# A minibinder on the strand edge of a pyridoxal phosphate-dependent enzyme

The starting design was a 68-residue minibinder that laid a short strand alongside a strand of its target, a pyridoxal phosphate-dependent enzyme from Bacillales, and rested its first helix on the adjoining sheet. Nothing was assayed: all structures and effects on binding were computed.

Target sequence: MERYITRGIANYLPAMLQQQLWKLVAQRENEQFKELEEIDYFHIFQFNMHNSQLYIKHKQERPEYVKIHKANYSKAININKVYIIREDDVDLSYYVMLLPEEY

Starting design: QVIVVDSLEQVRMAMRALRIIRQARRNGASSSEIRRLKRLLLRRMMRRFGRRGLAFAFLLDLDDDDDQ

Predicted complex (target, then binder):
């Protein structure tokens, strides 16, 4: 399954965080599959700094899902939100990681 | 693998191109017709996205275009 990132992601999101977001998507989709849940293909990640620790809030809307993770990255970042969207076609499935302004 | 794109539209256009090629194969298009179709679709992507349109050549299997 192919994974794409936009120029904005490539330029401004550290690779360590990109890798972590891909893992969070995979983990969530595996949970949805095991629980036979309706699959929301739209993943929202929000970044917040609290007490010098970067946190990632992973959200989906249908069904509603929220989970907070410690980021594997210790520096400040200049991004507060990232999307990962999965799109399925008959013979093709792929993901795009992008900034909200690139949606 | 991770591929850098300029936009979601670029990915969607590349995937439409791949679907068009796969459907032409299912409909019995010859190898030469498929190569011609691939070249046309790649030109359209290059016109829209410049040299970065070539990033999708492996999806369209354009590296195997050894036709004369």
């Amino acid at each position: 399954m192919e994974r794409y990132i936009t120029r904005g992601i490539a330029n401004y999101l550290p690779a360590m965080l990109q890798q972590q977001l891909w893992k969070l998507v995979a983990q969530r989709e595996n949970e949805q599959f095991k629980e036979l849940e309706e699959i929301d293909y739209f993943h929202i990640f929000q970044f917040n700094m609290h007490n010098s620790q970067l946190y990632i809030k992973h959200k989906q809307e249908r069904p509603e899902y929220v989970k907070i993770h410690k980021a594997n990255y210790s520096k400040a970042i200049n991004i507060n939100k990232v999307y990962i969207i999965r799109e399925d076609d008959v013979d093709l499935s792929y993901y795009v990681m992008l900034l909200p302004e690139e949606y | 693998q991770v591929i850098v794109v300029d936009s979601l539209e670029q990915v969607r256009m590349a995937m439409r191109a791949l679907r068009i090629i796969r459907q032409a194969r299912r409909n019995g298009a010859s190898s030469s017709e498929i190569r011609r179709l691939k070249r046309l679709l790649l030109r359209r992507m290059m016109r829209r996205f410049g040299r970065r349109g070539l990033a999708f050549a492996f999806l369209l299997d354009l590296d195997d275009d050894d036709d004369q």

Binder Ile3 and Val5 made backbone hydrogen bonds to target Arg3, Ile5 and Arg7. From the first helix, Leu8, Val11 and Met15 covered a largely nonpolar patch formed by target Tyr4, Leu92, Tyr94, Val96 and Tyr103. Around it, binder Asp6, Arg12, Arg19 and Arg26 formed salt bridges with target Arg7, Glu87, Asp89 and Asp91, respectively.

Each candidate was made by editing the best binder so far, the running best, and was compared with it.

## The surface around target Tyr4

Candidate 1 changed methionine 15 to glutamine, alanine 55 to valine and leucine 59 to valine, and predicted binding improved. Met15 had lain against target Tyr4, Leu92 and Tyr94; glutamine gave up the leucine, kept both tyrosines and added a hydrogen bond to Tyr4. An amide may suit tyrosines, which offer a polar hydroxyl as well as a ring. Binder Val55 stayed off the target and Val59 only grazed it, while Arg52 drew away from target Arg7 and binder Phe56 left target Tyr4. The credit could not be divided, and all three edits were carried forward.

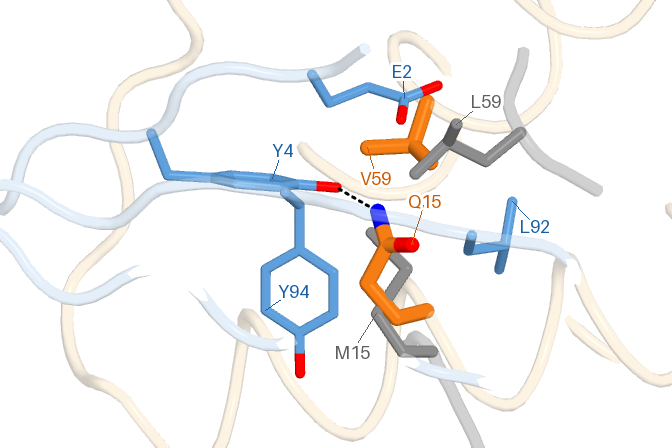
Methionine 15 to glutamine and leucine 59 to valine, with old side chains gray, new ones orange, and target Glu2, Tyr4, Leu92 and Tyr94 blue. Here and below, any dashes link polar atoms that lie close in one sampled model; the text counts only contacts that most of the models share.

The predicted outcome of candidate 2, valine 5 to isoleucine and leucine 62 to valine, was a loss of binding. Binder Ile5 kept the backbone hydrogen bonds and the contacts with target Tyr4 and Thr6, and also reached target Ile5. Position 62 had no lasting contact before or after. The contacts did not explain the loss, and neither edit was kept.

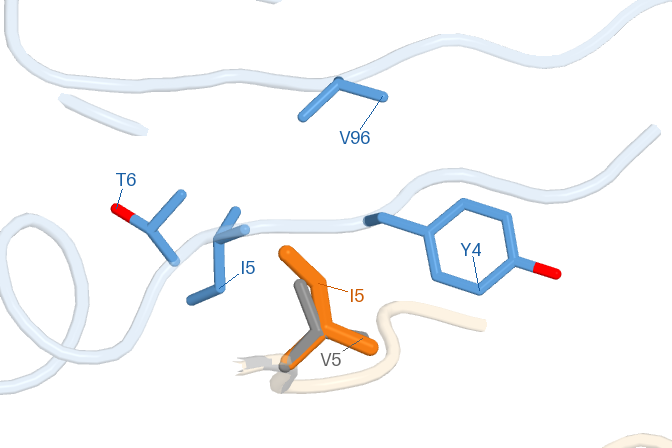
Valine 5 to isoleucine beside target Tyr4, Ile5, Thr6 and Val96.

With isoleucine 3 to phenylalanine and valine 11 to alanine, candidate 3 was predicted to outperform the running best. Phe3 preserved the strand pairing and the contact with target Tyr4. Ala11 still touched that tyrosine but no longer reached target Tyr94 or Val96, while binder Ala14 and Leu62 gained contacts with target Tyr4 and Glu2, respectively. Adding bulk on the strand and removing it from the helix may have improved the fit around the tyrosine. Both edits were retained.

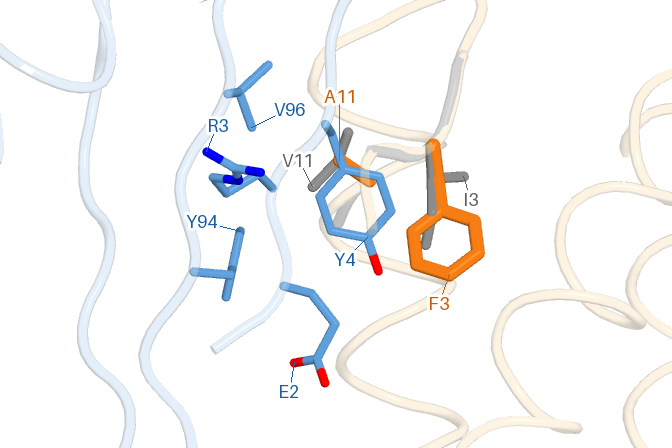
Isoleucine 3 to phenylalanine and valine 11 to alanine, with target Glu2, Arg3, Tyr4, Tyr94 and Val96.

## The charged rim and the first helix

Candidate 4 changed arginine 52 to glutamate and phenylalanine 56 to leucine, and modelled binding improved. In the running best, Arg52 had again been close to target Arg7, positive against positive; glutamate turned this into a salt bridge. Position 56 had no sustained contact in either form, so the charge reversal was the likelier cause, although it was not tested alone. Both edits went forward.

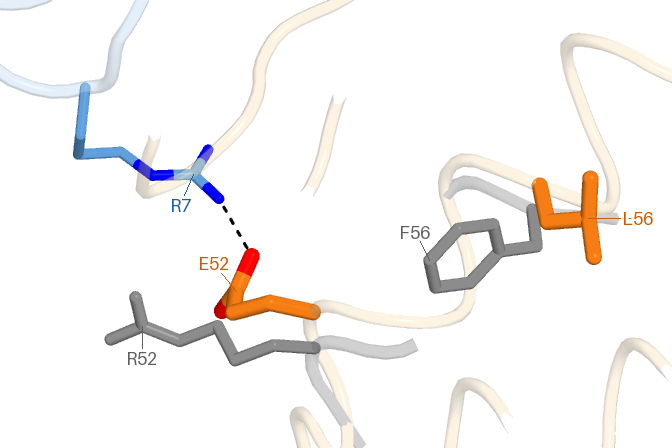
Arginine 52 to glutamate and phenylalanine 56 to leucine, with target Arg7.

The computed outcome of candidate 5, arginine 12 to glutamine, glutamine 15 to arginine and arginine 19 to asparagine, was a large loss of binding. Arg12 and Arg19 had paired with target Glu87 and Asp89, and binder Gln15 by now had hydrogen bonds to target Glu2 as well as Tyr4. Disturbing this polar network plausibly did the damage, but the candidate could not be placed reliably on the target. It was discarded.

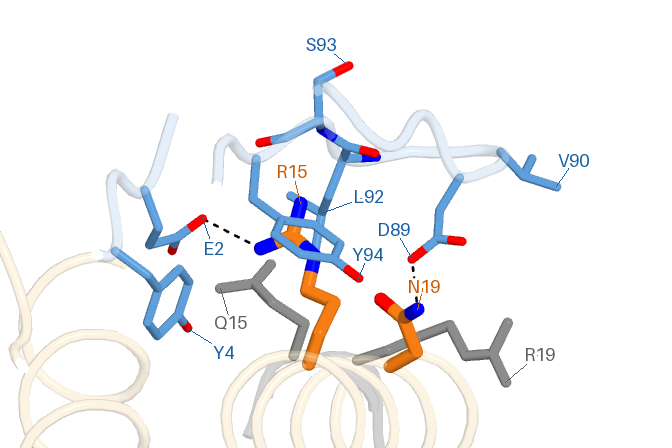
Glutamine 15 to arginine and arginine 19 to asparagine, with target Glu2, Tyr4, Asp89, Leu92 and Tyr94.

Carrying valine 5 to histidine, glutamate 52 to tyrosine and valine 59 to tryptophan, candidate 6 was predicted to fall far below the running best. Both valines had touched target Tyr4, and the glutamate had paired with target Arg7. Larger rings might have crowded the tyrosine just as the salt bridge was removed, although no dependable bound structure emerged to show it. The edits were dropped.

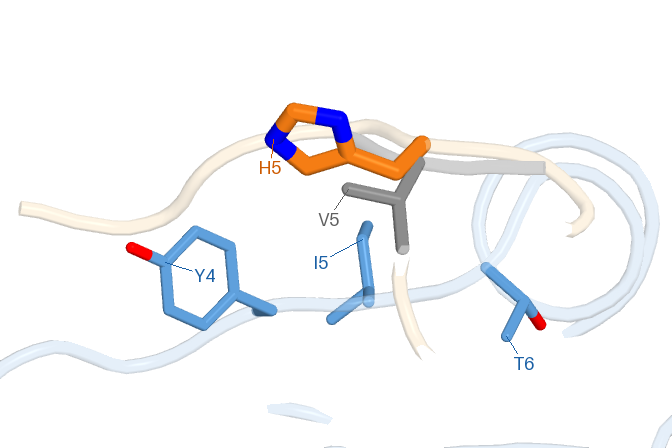
Valine 5 to histidine beside target Tyr4, Ile5 and Thr6.

Candidate 7 changed glutamine 15 to arginine, arginine 16 to leucine and arginine 22 to leucine, and predicted binding worsened greatly. Arg15 formed a salt bridge with target Glu2 but lost glutamine's hold on target Tyr4. Binder Leu22 gave up arginine's salt bridge to target Glu2 and its contact with target Leu92; position 16 remained outside the interface. The new charge pair apparently did not repay these losses, and the running best stood.

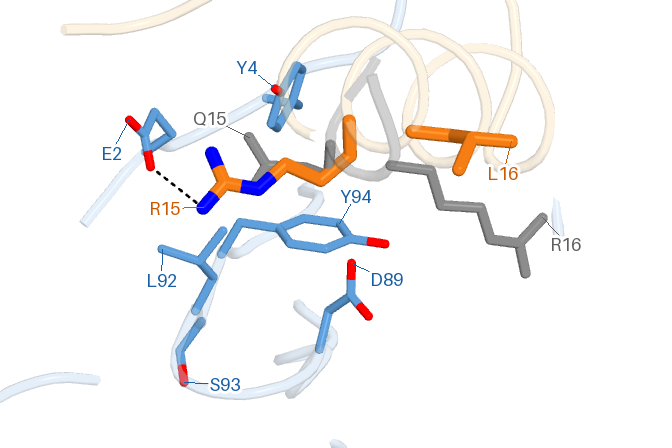
Glutamine 15 to arginine and arginine 16 to leucine, with target Glu2, Tyr4, Asp89, Leu92 and Tyr94.

For candidate 8, valine 4 to methionine, glutamine 15 to tyrosine and glutamine 23 to lysine, the outcome was a steep loss of predicted binding. Val4 had nestled against target Ile5, Arg7 and Ala10, and binder Gln15 had bonded to target Glu2 and Tyr4, whereas binder Gln23 had no regular partner. The larger residues at 4 and 15 may have fitted poorly, but their placement was too uncertain to tell. Nothing was retained.

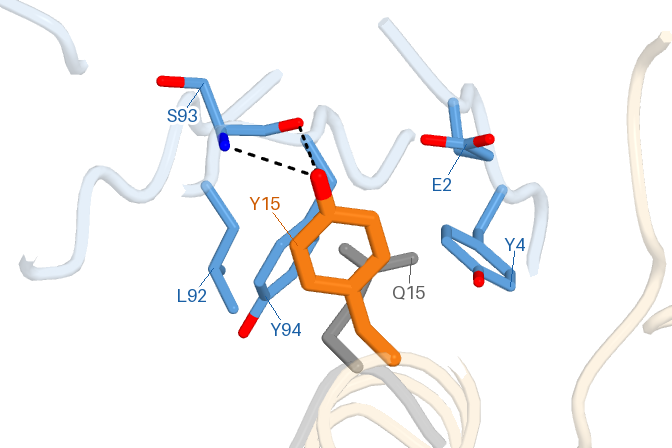
Glutamine 15 to tyrosine among target Glu2, Tyr4, Leu92, Ser93 and Tyr94.

With isoleucine 21 to valine, leucine 62 to alanine and aspartate 66 to alanine, candidate 9 was predicted to surpass the running best. None of these positions consistently touched the target before or after. Elsewhere, binder Leu18 came against target Glu2, and binder Asp63 approached the same residue despite their like charges. Smaller side chains may have let the helices settle differently, but the contacts gave no clear explanation. All three edits were carried forward.

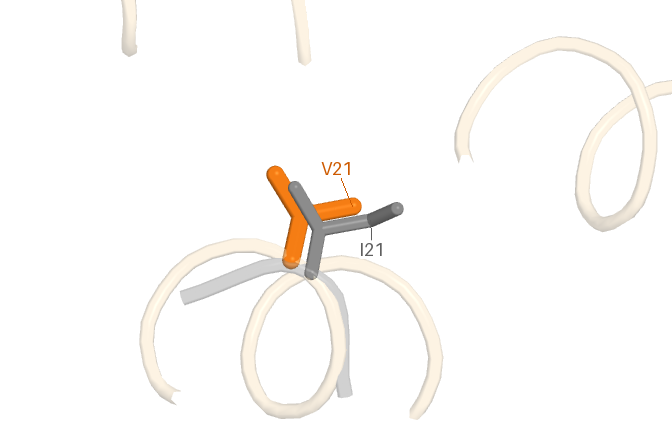
Isoleucine 21 to valine, with no target residue near enough to be drawn.

## The N-terminal strand and its neighbours

Candidate 10 changed phenylalanine 3 to glutamate, leucine 8 to isoleucine and alanine 14 to proline, and computed binding worsened sharply. Phe3 and Ala14 had both touched target Tyr4, and binder Leu8 had covered target Val96 and Tyr103. No trustworthy arrangement of the complex was found. A negative charge near target Glu2 and a proline within a helix were both plausible liabilities, and the candidate was set aside.

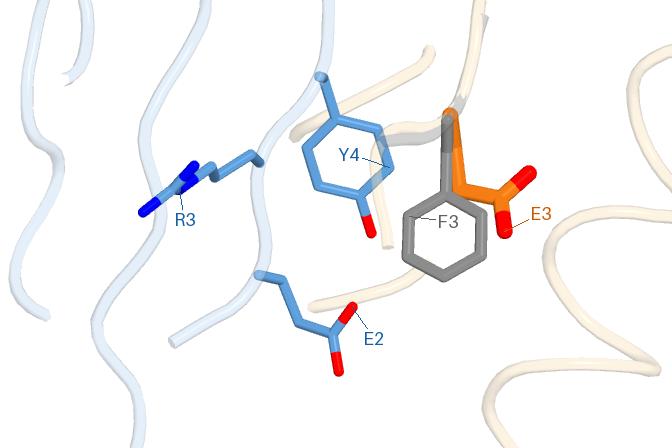
Phenylalanine 3 to glutamate beside target Glu2, Arg3 and Tyr4.

The outcome of candidate 11, glutamine 1 to asparagine and serine 31 to proline, was no real change in predicted binding. Either amide at position 1 merely brushed target Arg3, and position 31, in the second helix, stayed clear of the interface. Both sites seemed peripheral, and the running best was left as it was.

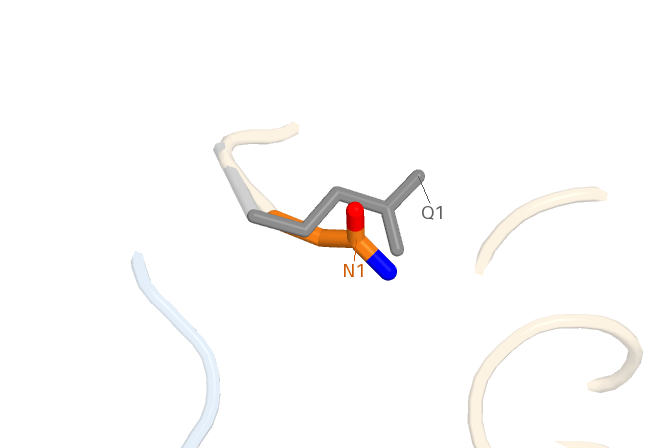
Glutamine 1 to asparagine, with no target residue close enough to appear.

Bearing valine 2 to methionine and glutamate 52 to tyrosine, candidate 12 was predicted to underperform the running best. Met2 kept valine's contact with target Ile5 but lost target Arg3, although binder Gln1 gained a backbone hydrogen bond there. Binder Tyr52 leaned on target Arg7 without being able to form a salt bridge. This was consistent with a preference for negative charge at 52, and neither edit was kept.

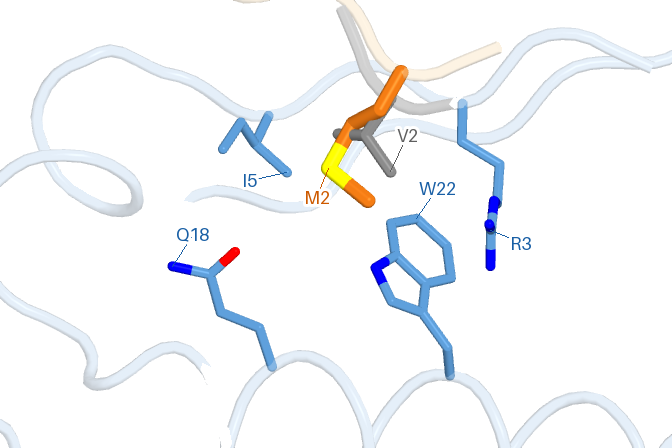
Valine 2 to methionine, with target Arg3, Ile5, Gln18 and Trp22.

Candidate 13 changed phenylalanine 3 to leucine, aspartate 6 to asparagine and arginine 26 to lysine, and modelled binding worsened. Leu3 maintained the strand pairing but no longer touched target Glu2. The salt bridges from positions 6 and 26 to target Arg7 and Asp91 faded to glancing contacts, even though lysine kept the positive charge. Each seemingly conservative edit thus removed an interaction, and any could have contributed. All were dropped.

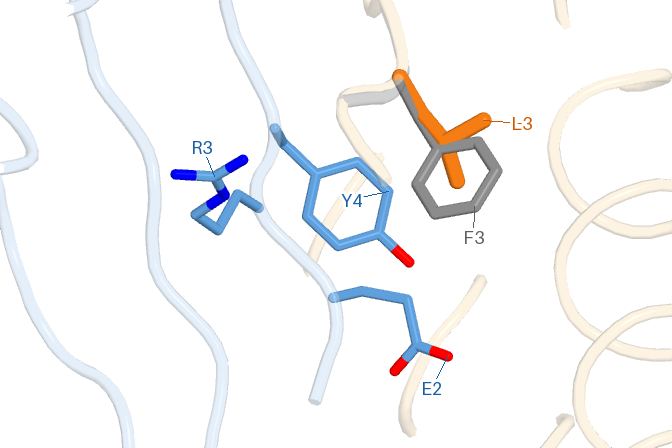
Phenylalanine 3 to leucine beside target Glu2, Arg3 and Tyr4.

The predicted result of candidate 14, phenylalanine 3 to tyrosine and glutamine 15 to isoleucine, was a large loss of binding. Tyr3 reproduced the contacts of phenylalanine. Ile15 lay against target Tyr4, Leu92 and Tyr94, as the original methionine had, but could not hydrogen-bond to target Glu2 or Tyr4. This suggested that nonpolar contact was a poor substitute for the amide. The candidate was discarded.

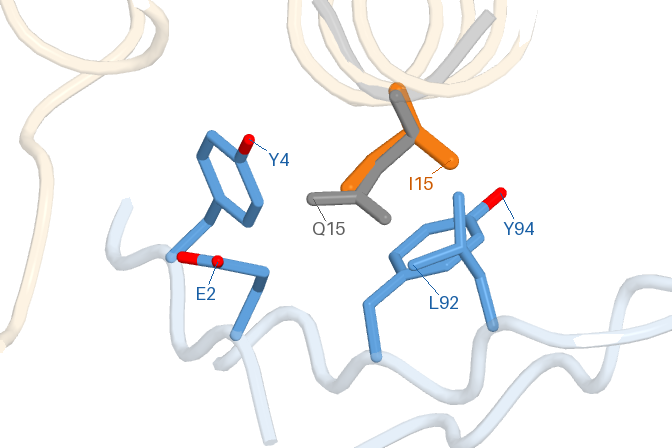
Glutamine 15 to isoleucine among target Glu2, Tyr4, Leu92 and Tyr94.

With valine 2 to arginine and valine 4 to leucine, candidate 15 was predicted to trail the running best by a wide margin. Arg2 gained a hydrogen bond to target Gln18 but lost contact with target Arg3, and binder Leu4 no longer touched target Ala10. Compact, beta-branched valines favor an extended backbone and may have matched this strand edge better than longer side chains. Both valines stayed.

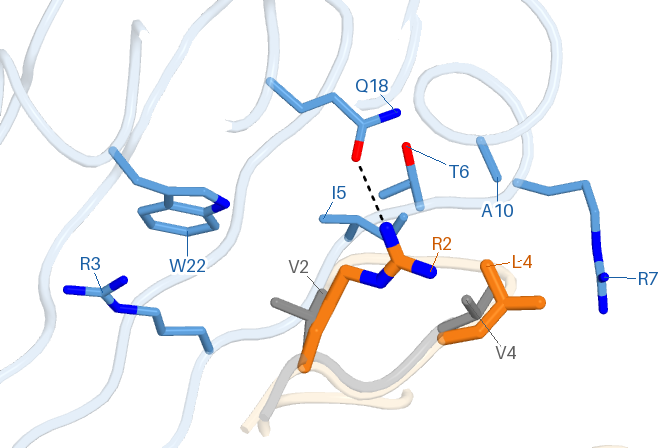
Valine 4 to leucine and valine 2 to arginine, with target Arg3, Ile5, Arg7, Ala10 and Gln18.

## The helical face over the sheet

Candidate 16 changed phenylalanine 3 to threonine and glutamine 15 to arginine, and predicted binding worsened greatly. Thr3 kept the strand pairing but lost target Glu2. Binder Arg15 hydrogen-bonded to target Tyr4 and formed a salt bridge with target Glu2, while binder Leu18 and Arg22 lost their interactions with that glutamate. Arginine may have displaced its neighbours, though the missing ring at position 3 could also have mattered. Neither edit went forward.

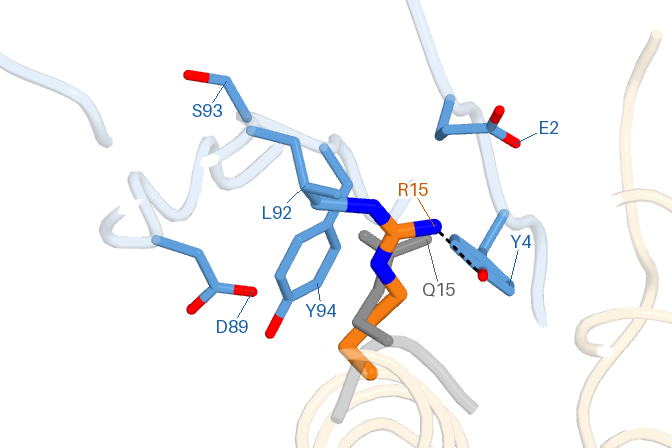
Glutamine 15 to arginine, with target Glu2, Tyr4, Asp89, Leu92 and Tyr94.

The outcome of candidate 17, valine 5 to phenylalanine, leucine 8 to glutamate and arginine 12 to tyrosine, was a severe loss of computed binding. Its position on the target was uncertain, so only the old contacts offered clues. The edits added bulk beside target Tyr4 and Thr6, put a charge where leucine had met target Val96 and Tyr103, and removed the partner of target Glu87. The running best was unchanged.

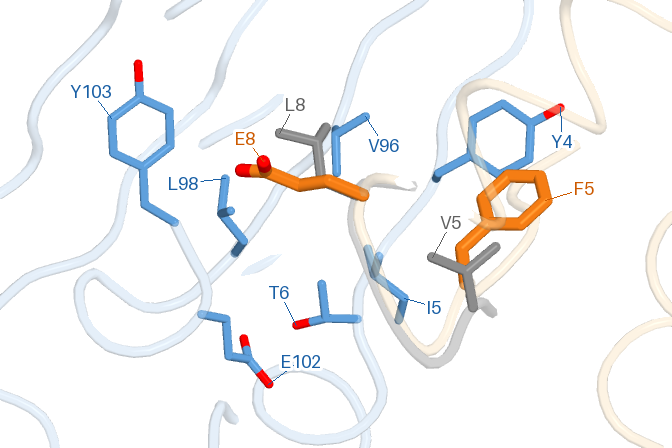
Valine 5 to phenylalanine and leucine 8 to glutamate, laid onto the earlier design's pose, with target Tyr4, Thr6, Val96, Leu98, Glu102 and Tyr103.

Carrying phenylalanine 3 to tyrosine, leucine 18 to lysine and arginine 22 to tyrosine, candidate 18 was predicted to fall short of the running best. Lys18 took over the salt bridge to target Glu2 and the contact with target Leu92 that position 22 gave up. Binder Tyr3 matched phenylalanine's contacts, but Ala14 left target Tyr4, as it had in candidates 13, 14 and 16. Replacing Phe3 may therefore have loosened the fit around that tyrosine. The edits were dropped.

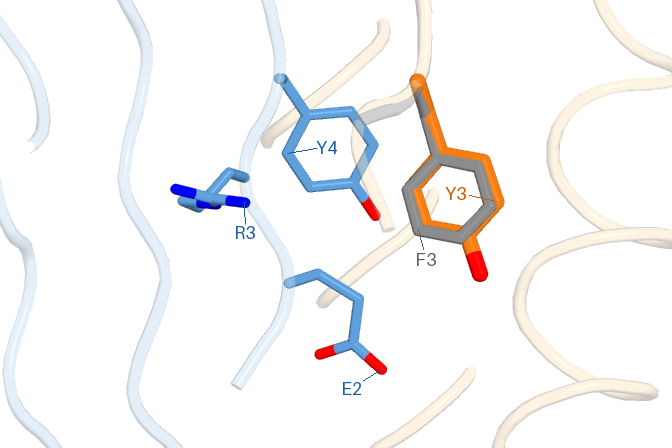
Phenylalanine 3 to tyrosine beside target Glu2, Arg3 and Tyr4.

Candidate 19 changed alanine 14 to leucine and glutamate 52 to aspartate, and modelled binding worsened. Leucine still touched target Tyr4 and aspartate still paired with target Arg7, but binder Phe3 lost target Glu2 and binder Val59 lost target Tyr4. The larger leucine may have pushed these residues aside, although an effect of the shorter acid could not be excluded. Neither edit was retained.

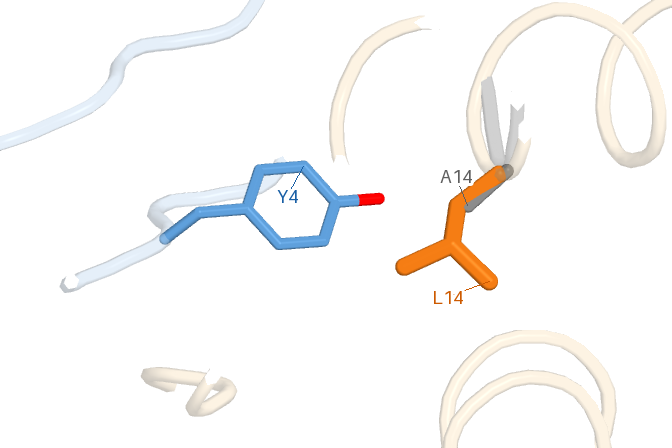
Alanine 14 to leucine beside target Tyr4.

## The whole interface

The overall best was candidate 9, which also carried the edits of candidates 1, 3 and 4. Its interface was modelled with confidence, and its predicted binding was far better than that of the starting design.

Final design: QVFVVDSLEQARMAQRALRIVRQARRNGASSSEIRRLKRLLLRRMMRRFGREGLVLAFVLDADDDADQ

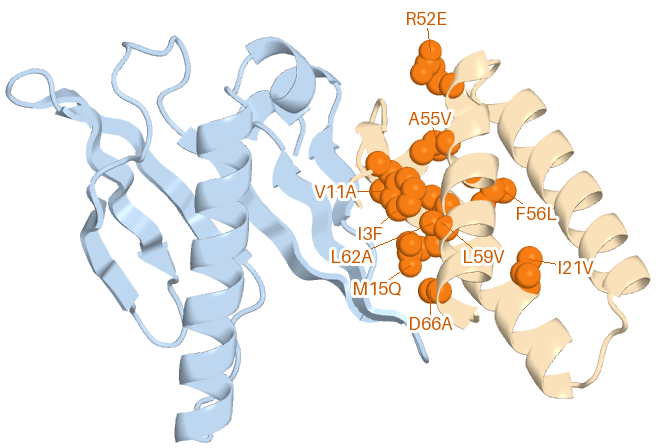
The final complex, with the target pale blue, the binder pale orange and the side chains that differ from the start as orange spheres.

Because edits came in groups, preferences at single positions remained inferences. The predictions favored a binder strand paired with target residues 3 to 7, bearing valines at binder positions 2, 4 and 5 and phenylalanine at 3. Around target Tyr4, they favored small alanines at 11 and 14 and a hydrogen-bonding glutamine at 15, with nonpolar Leu8 covering target Val96 and Tyr103. At the rim they favored complementary charges: binder Asp6 and Glu52 for target Arg7, and binder arginines 12, 19, 22 and 26 for target Glu87, Asp89, Glu2 and Asp91, respectively.

The predictions went against candidates that enlarged the strand's valines, replaced Phe3 or Gln15, put leucine or proline at 14, or removed the rim's salt bridges, even when a new contact appeared in exchange.